# Designing a nanobody against a Phocaeicola nucleotidyltransferase domain protein

The target is a polymerase beta nucleotidyltransferase domain-containing protein from Phocaeicola.

Target sequence: MFQYLKLVKSMLCLDECKAKLVSFKQCFGHEFGIKSIGIFGSVARQENREDSDLDIVVDIDNPTLSTMYTLKTVLTEMFHCEIDLVRFRSSLPPFLKQNIEKEAIYV

Starting nanobody, numbered sequentially rather than by an antibody scheme: EVQLVESGGGLVQPGGSLTLSCAASGFPVSRNLMAWYRQAPGKKRELVAFIVVSGVTYYMDSVKGRFTISRDNAKNSVYLQMNSLRAEDTAVYYCAAWNLDTAEMSWGQGTLVTVSS

Co-folded model of the target and the binder:
């Protein structure tokens, strides 16, 4: 039964994504230097499709390239989809920064 | 039933080496994020290392270059090779499995490592 469900690509559910991120932050947030982590984009607006990316914003203390690569890898394995991972910075393009500020749901 | 059983802890001198083992049952290590944590007396439990399904590894800065996490899917086991041990590495070491689908953590009972001259 559950093997059949894994063969069918599941549509992302905002509440499930939030719950997984809460646990991830509790278990690994300190070690990654995560100050905040949230969901934005179509999943946060509940407008996503089966093939939608998951847009995630993080505020991280002093990340290395290895830190960001590892974080994206874990999130990809958790959600089984393309992860669009954005580190929040004041230098982000204005539209992106505005969209994050308007719609991000932080855990 | 999910179980994790650690072994290989003991007393070792500074500069020495130990290999910790974690035998898993009730789930495949190949489909989980597998981790080692440690807890020194009077301190918070802290992540030491993990290995994800794809095989990518992550280490806390203080052990990087000295410790190596590895996984043997055929034996359903995870290992922590600890080299160049220091007194600061003294702790109870826990094997943990984080289910990527449910976001739930399972823990072993721990194995004590004492680094003392």
């Amino acid at each position: 039964m559950f093997q059949y469900l894994k063969l069918v690509k599941s549509m992302l559910c905002l509440d499930e994504c939030k719950a997984k991120l809460v646990s991830f932050k509790q278990c690994f947030g300190h070690e990654f230097g995560i100050k905040s982590i949230g969901i934005f984009g179509s999943v946060a607006r509940q407008e996503n499709r089966e093939d939608s990316d998951l847009d995630i914003v993080v505020d991280i203390d002093n990340p290395t390239l290895s830190t960001m690569y590892t974080l994206k890898t874990v999130l990809t394995e958790m959600f089984h989809c393309e992860i669009d991972l954005v580190r929040f910075r004041s230098s982000l393009p204005p539209f992106l920064k505005q969209n994050i500020e308007k719609e991000a749901i932080y855990v | 039933e999910v179980q994790l059983v650690e072994s290989g802890g003991g007393l070792v001198q500074p500069g020495g080496s130990l290999t910790l083992s974690c035998a898993a049952s009730g789930f495949p290590v190949s489909r989980n994020l597998m981790a080692w944590y440690r807890q020194a007396p009077g301190k918070k439990r802290e992540l030491v290392a993990f290995i994800v399904v794809s095989g990518v590894t992550y280490y806390m800065d203080s052990v990087k270059g000295r410790f190596t996490i590895s996984r043997d899917n055929a034996k359903n086991s995870v290992y922590l090779q600890m080299n160049s041990l220091r007194a600061e590495d003294t702790a109870v070491y826990y094997c943990a499995a984080w289910n990527l689908d449910t976001a739930e953590m399972s823990w072993g009972q721990g194995t004590l490592v004492t680094v003392s001259s």

Every structure and binding outcome here comes from computation, not measurement.

## The surface around target Phe28

Does Leu33Ile/Phe50Trp/Ala103Val raise binding, lower it or leave it unchanged? In the starting binder, our first parent sequence, Leu33 and Phe50 share target Phe28 and Val74, Phe50 also reaches Phe32 and Thr70, and Ala103 meets Lys20 and Ser23. Predicted binding falls sharply. Ile33 loses target Phe28, Trp50 loses Val74, and Val103 keeps only a nonpolar contact with Ser23. The larger ring may displace its neighbors, though no edit is tested alone.

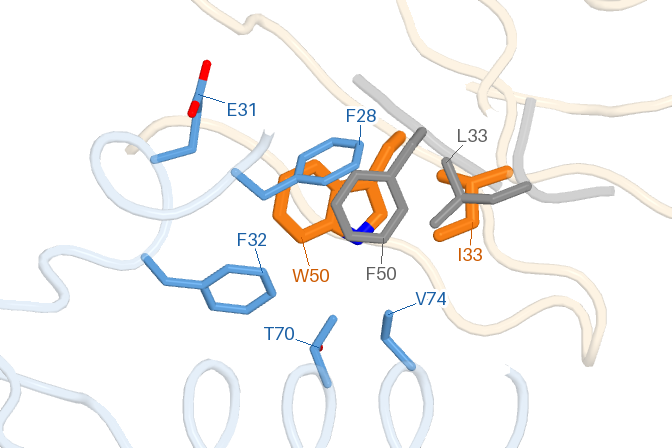
Phe50Trp and Leu33Ile near target Phe28, Phe32 and Val74, with old side chains gray, new ones orange and target residues blue. Dashes in these pictures mark polar contacts in a single prediction; the text follows the consensus of the predictions, so the two can differ.

Is binding preserved in the Leu33Met/Val52Asn/Val53Lys design? Binder Leu33 touches target Phe28 and Val74, while Val52 and the backbone of Val53 engage target Glu77. No, it is predicted to be much reduced. No reliable bound arrangement emerges, so contacts cannot explain the loss.

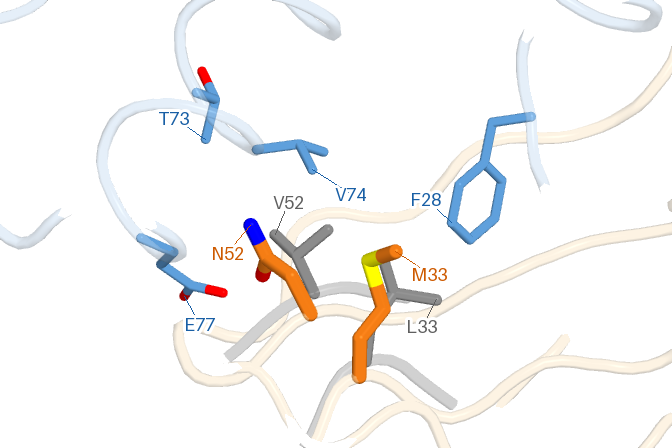
Val52Asn and Leu33Met with target Phe28, Thr73, Val74 and Glu77.

Can you order Thr57Ser/Tyr58Phe/Trp98Pro without worrying about losing binding? Binder Thr57 grazes target Thr70, Tyr58 meets Glu31, Phe32 and Thr70, and Trp98 covers Ser23, Phe24, Phe28 and Met78. No, expect a steep drop. Ser57 has no lasting contact, Phe58 loses the hydrogen bond to the target's Glu31 backbone, and Pro98 reaches only Cys27 and Phe28. Proline probably fills the space poorly and may reshape CDR3.

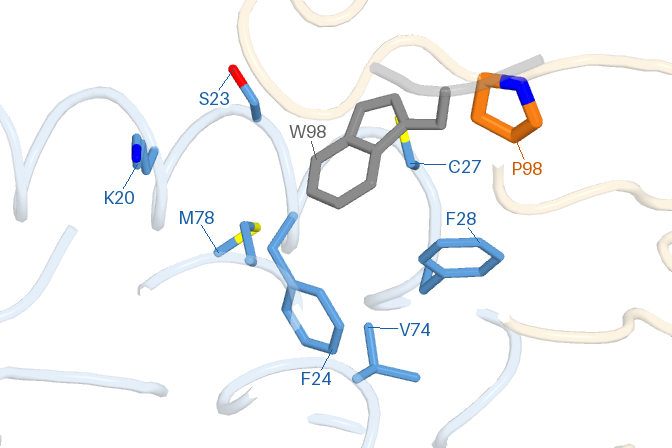
Trp98Pro among target Ser23, Phe24, Cys27, Phe28 and Met78.

How would you classify Trp98Phe alone: increased, decreased or unchanged binding? It replaces the same binder ring over target Ser23, Phe24, Phe28 and Met78. Predicted binding increases, and this becomes the parent sequence. Phe98 rests against target Cys27, Phe28 and Met78, and binder Met105 now reaches Phe28 too. The smaller aromatic ring may fit this hydrophobic patch more comfortably.

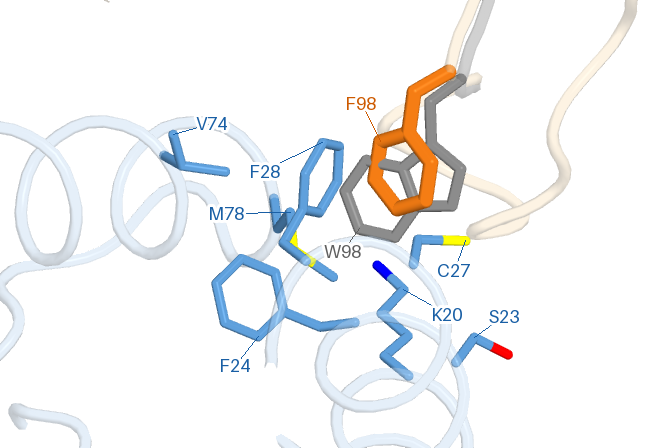
Trp98Phe among target Ser23, Phe24, Cys27, Phe28 and Met78.

Does binding survive Phe50Trp/Phe98Glu/Ala103Ser? Both binder phenylalanines lean on target Phe28 and its surroundings, and Ala103 touches target Lys20. No, modelled binding is far weaker. The complex is too uncertain to read contacts from, but a charge facing a hydrophobic patch is plausibly costly.

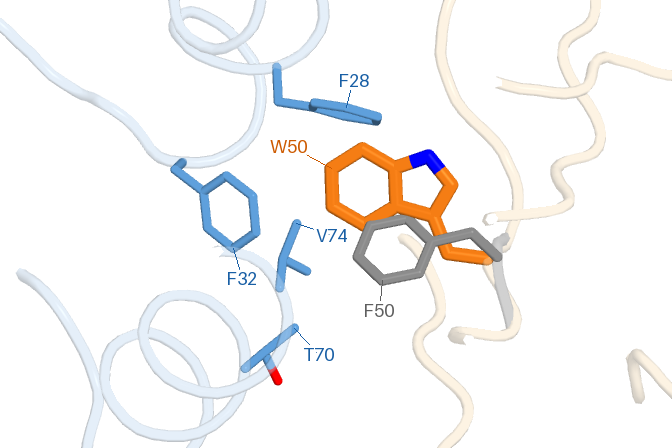
Phe50Trp laid onto the earlier design's pose, with target Phe28, Phe32, Thr70 and Val74.

Is Leu33Ile/Phe98Tyr/Leu100Phe safe to order? Binder Leu33 contacts target Phe28 and Val74, Phe98 contacts Cys27, Phe28 and Met78, and Leu100 contacts Glu77 and Met78. No, binding is expected to fall a long way. Tyr98 adds a hydrogen bond to target Ser23 and Phe100 keeps its partners, but Ile33 loses Val74. Binder Asp101 and Ala103 also release target His80 and Lys20, suggesting that the added bulk shifts CDR3.

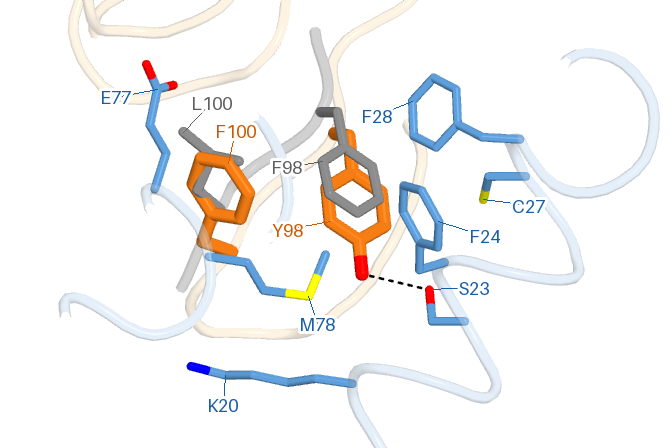
Phe98Tyr and Leu100Phe beside target Ser23, Phe28, Glu77 and Met78.

Which way, if any, does Phe98Thr move binding? The binder's ring lies against target Cys27, Phe28 and Met78. Predicted binding decreases greatly. Thr98 only skims target Cys27, and binder Met105 loses Phe28. This single edit suggests that a small polar side chain cannot replace the ring's broad nonpolar surface.

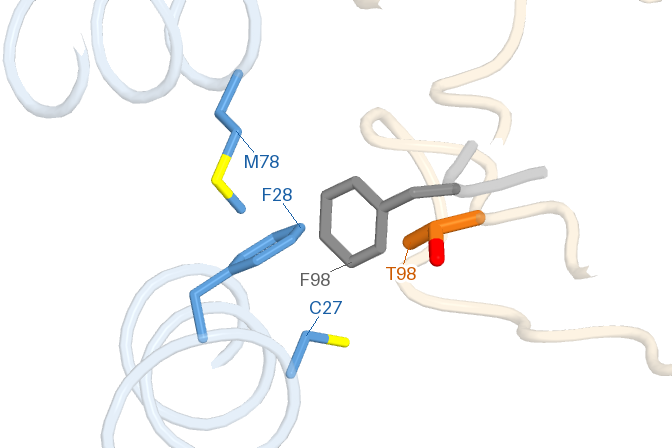
Phe98Thr beside target Cys27, Phe28 and Met78.

## The rim, from target Lys20 to Glu31 and Glu77

Is binding preserved with Arg31Ile/Asp101Gln/Ala103Tyr? Binder Arg31 has no regular partner, Asp101 hydrogen-bonds to target His80, and Ala103 touches Lys20. No, computed binding is much reduced. Ile31 stays unengaged, and Gln101 merely brushes target His80. Tyr103 hydrogen-bonds to target Lys20 and reaches Ser23 and Met78, gains that perhaps cannot offset the lost His80 bond.

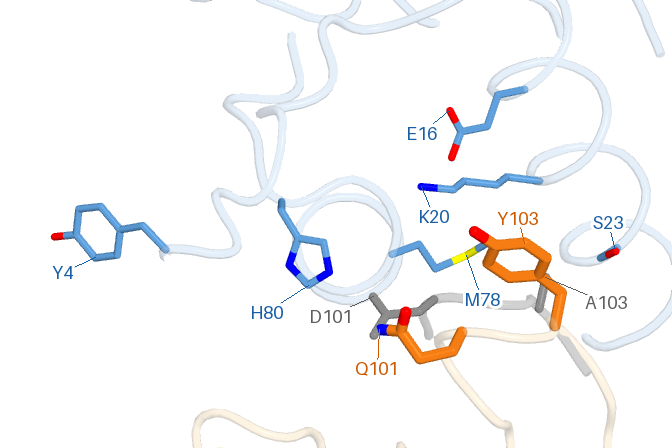
Ala103Tyr and Asp101Gln near target Lys20, Ser23, Met78 and His80.

Could you order Arg31Asn/Val56Leu/Tyr58Arg and count on keeping binding? Binder Arg31 is unengaged, Val56 touches target Tyr69 and Thr73, and Tyr58 lies against Phe32 and Thr70 while bonding to the Glu31 backbone. Yes, binding is predicted to improve, and all three edits enter the parent sequence. Arg58 keeps that backbone bond and adds a salt bridge to target Glu31 and a hydrogen bond to Thr67. Leu56 gains target Thr70, while Asn31 finds no stable partner. Charge pairing and fuller packing may both help.

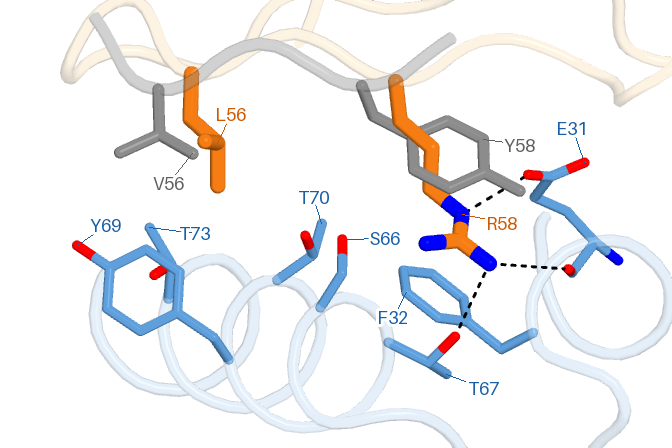
Tyr58Arg and Val56Leu with target Glu31, Thr67, Tyr69, Thr70 and Thr73.

Is binding higher, lower or unchanged after Tyr59Phe? Binder Tyr59 makes only glancing contact with target Glu31. The prediction is essentially unchanged, and the edit is not kept. Phe59 is just as peripheral, so the hydroxyl seems to matter little.

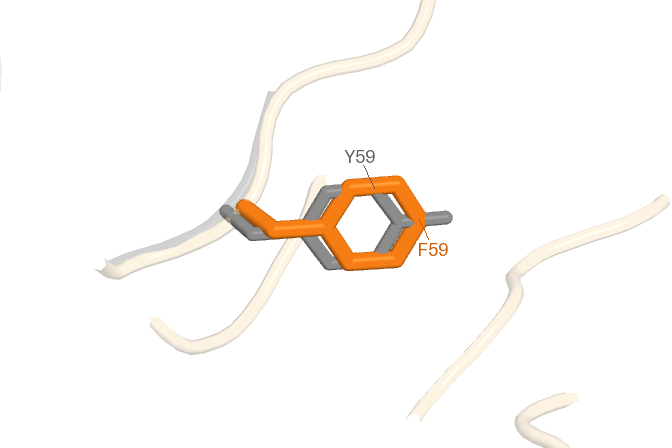
Tyr59Phe, with no target residue close enough to be drawn.

Does Phe50Pro/Val53Ile/Arg58Asn retain binding? Binder Phe50 covers target Phe28, Phe32 and Thr70, the Val53 backbone bonds to Glu77, and Arg58 pairs with Glu31. No, predicted binding drops heavily. Pro50 loses touch with the target, Ile53 meets Glu77 without the bond, and Asn58 scarcely reaches Thr67. The shorter side chains at 50 and 58 probably sacrifice both packing and charge pairing.

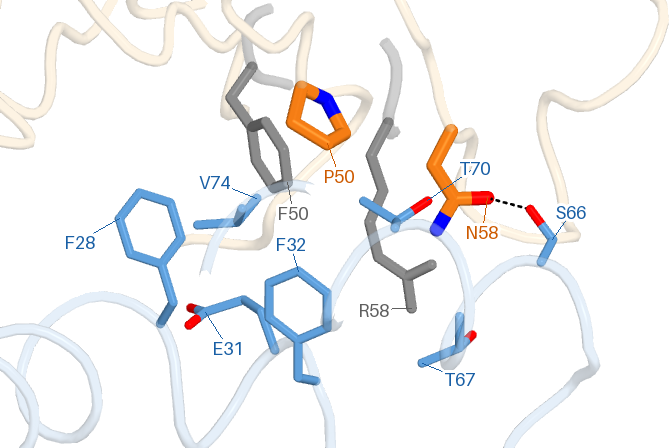
Arg58Asn and Phe50Pro near target Phe28, Glu31, Phe32, Thr67 and Thr70.

Can you order Asn31Ile/Val52Ser/Leu56Val without giving up binding? Binder Asn31 has no stable contact, Val52 touches target Glu77, and Leu56 spans Tyr69, Thr70 and Thr73. Yes, binding is expected to hold steady, though the parent sequence stays as it is. Ser52 hydrogen-bonds to target Glu77, Val56 loses Tyr69, and binder Phe50 and Phe98 extend their contacts. The gains and losses may cancel.

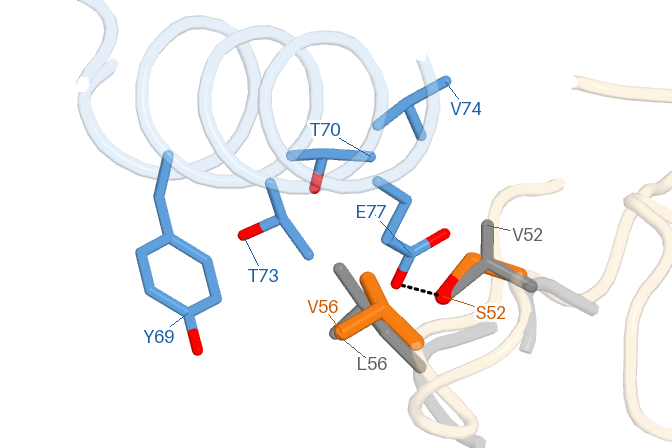
Leu56Val and Val52Ser along target Tyr69, Thr70, Thr73 and Glu77.

Does Leu56Tyr/Arg58Asn/Phe98Ser strengthen binding, weaken it or neither? Binder Leu56 spans target Tyr69, Thr70 and Thr73, Arg58 pairs with Glu31, and Phe98 covers the Phe28 patch. Modelled binding weakens greatly, with no dependable placement of the nanobody. Losing the ring at 98 is a plausible cause, given the threonine result, but it is not isolated here.

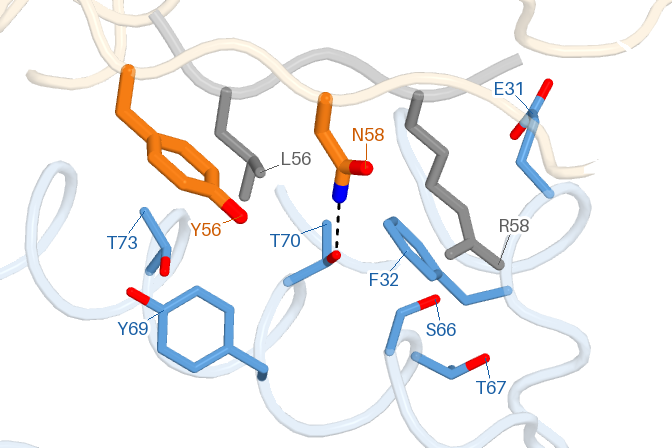
Arg58Asn and Leu56Tyr with target Glu31, Phe32, Tyr69, Thr70 and Thr73.

Is binding maintained in Val52Arg/Val53Tyr/Ala103Ser? Both binder valines touch target Glu77, and Ala103 meets Lys20 and Ser23. No, it is predicted to be far lower. Arg52 forms a salt bridge with target Glu77, Tyr53 lies against that glutamate, and Ser103 keeps alanine's contacts. However, binder Ser54 loses its backbone bond to Glu77, and Leu56 leaves target Tyr69 and Thr70. Larger side chains may push CDR2 out of place.

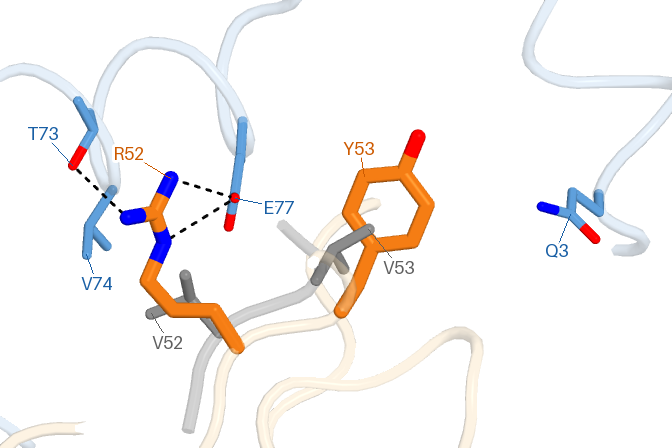
Val52Arg and Val53Tyr near target Thr73, Val74 and Glu77.

## The side chains facing target Phe28 and Glu31

Would Val53Arg/Phe98Lys/Met105Val be a safe order? Binder Val53 engages target Glu77, while Phe98 and Met105 share Cys27 and Phe28. No, expect a large loss of binding. Arg53 gains a salt bridge to target Glu77, but Lys98 retains only Phe28 and Val105 disengages. A charge pair at the edge probably cannot repay the lost hydrophobic packing.

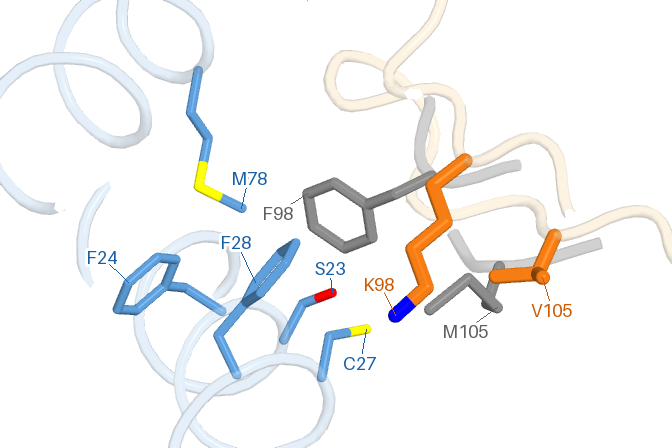
Phe98Lys and Met105Val beside target Cys27, Phe28 and Met78.

Does binding rise, fall or stay level with Val29Ser/Leu33Ile/Phe50Arg? Binder Val29 has no persistent contact, Leu33 touches target Phe28 and Val74, and Phe50 covers Phe28, Phe32 and Thr70. Predicted binding rises, making this the parent sequence. Ser29 remains unengaged, Ile33 keeps leucine's partners, and Arg50 lies along target Phe28 while forming a salt bridge with Glu31. Binder Val52 moves to target Thr70 and Val74, and binder Asn31 bonds to the Glu77 backbone. Arginine may suit this spot by offering both a nonpolar stem and a charged tip.

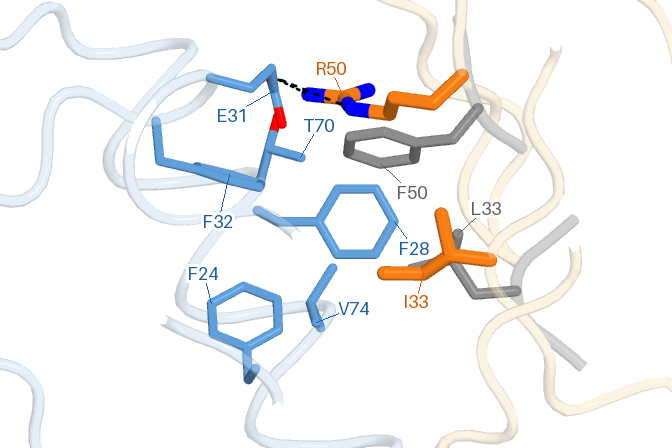
Phe50Arg and Leu33Ile among target Phe28, Glu31, Phe32 and Val74.

Is binding preserved if Arg50Phe alone restores the ring? Binder Arg50 touches target Phe28 and pairs with Glu31. No, predicted binding is reduced, so arginine stays. Phe50 regains target Phe32 and Thr70 but has no salt bridge, suggesting that the charge pair is worth more in this background.

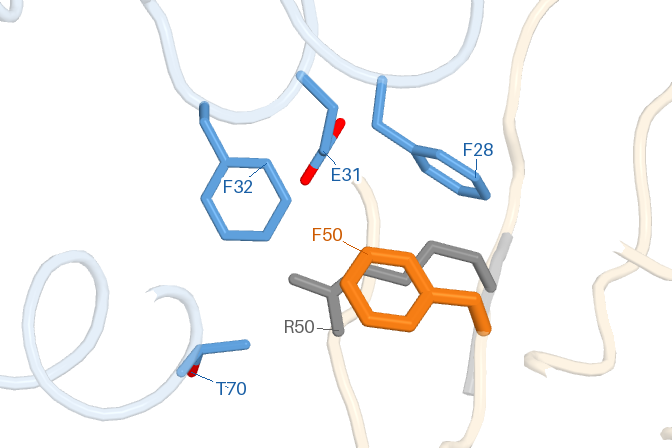
Arg50Phe with target Phe28, Glu31, Phe32 and Thr70.

## The whole interface

The best design carries Val29Ser/Arg31Asn/Leu33Ile/Phe50Arg/Val56Leu/Tyr58Arg/Trp98Phe. It is predicted to bind far better than the start, and its interface is modelled with confidence.

Final sequence: EVQLVESGGGLVQPGGSLTLSCAASGFPSSNNIMAWYRQAPGKKRELVARIVVSGLTRYMDSVKGRFTISRDNAKNSVYLQMNSLRAEDTAVYYCAAFNLDTAEMSWGQGTLVTVSS

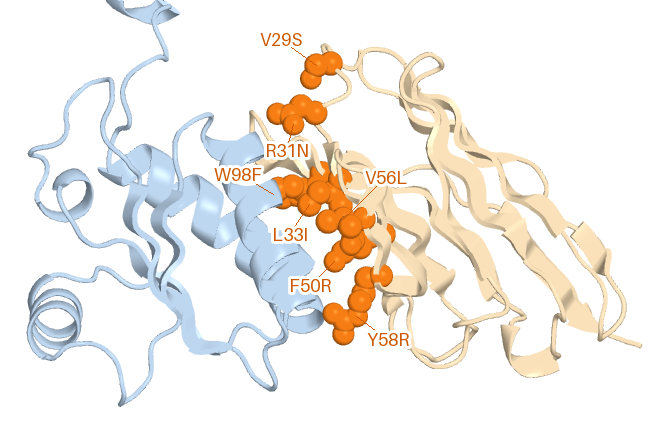
The final complex, with the target pale blue, the binder pale orange and side chains that differ from the start as orange spheres.

The predictions favor a hydrophobic center over target Cys27, Phe28, Val74 and Met78. Phenylalanine is the best residue tried at binder position 98, supported by nonpolar side chains at 33, 100 and 105. Beside this center, they favor arginines at binder 50 and 58 facing target Glu31, although only Arg50 is tested alone. Modest side chains at binder 52, 53 and 56 suit the target helix running through Tyr69 and Glu77, while binder Asp101 and Ala103 hold the edge at target His80, Lys20 and Ser23.

The predictions argue against small or charged residues at binder 98. Less firmly, because those edits come in groups, they disfavor tryptophan or proline at 50 and added bulk at 52, 53, 100 or 103. A new hydrogen bond or salt bridge is no assurance of a predicted gain when neighboring contacts are lost along with it.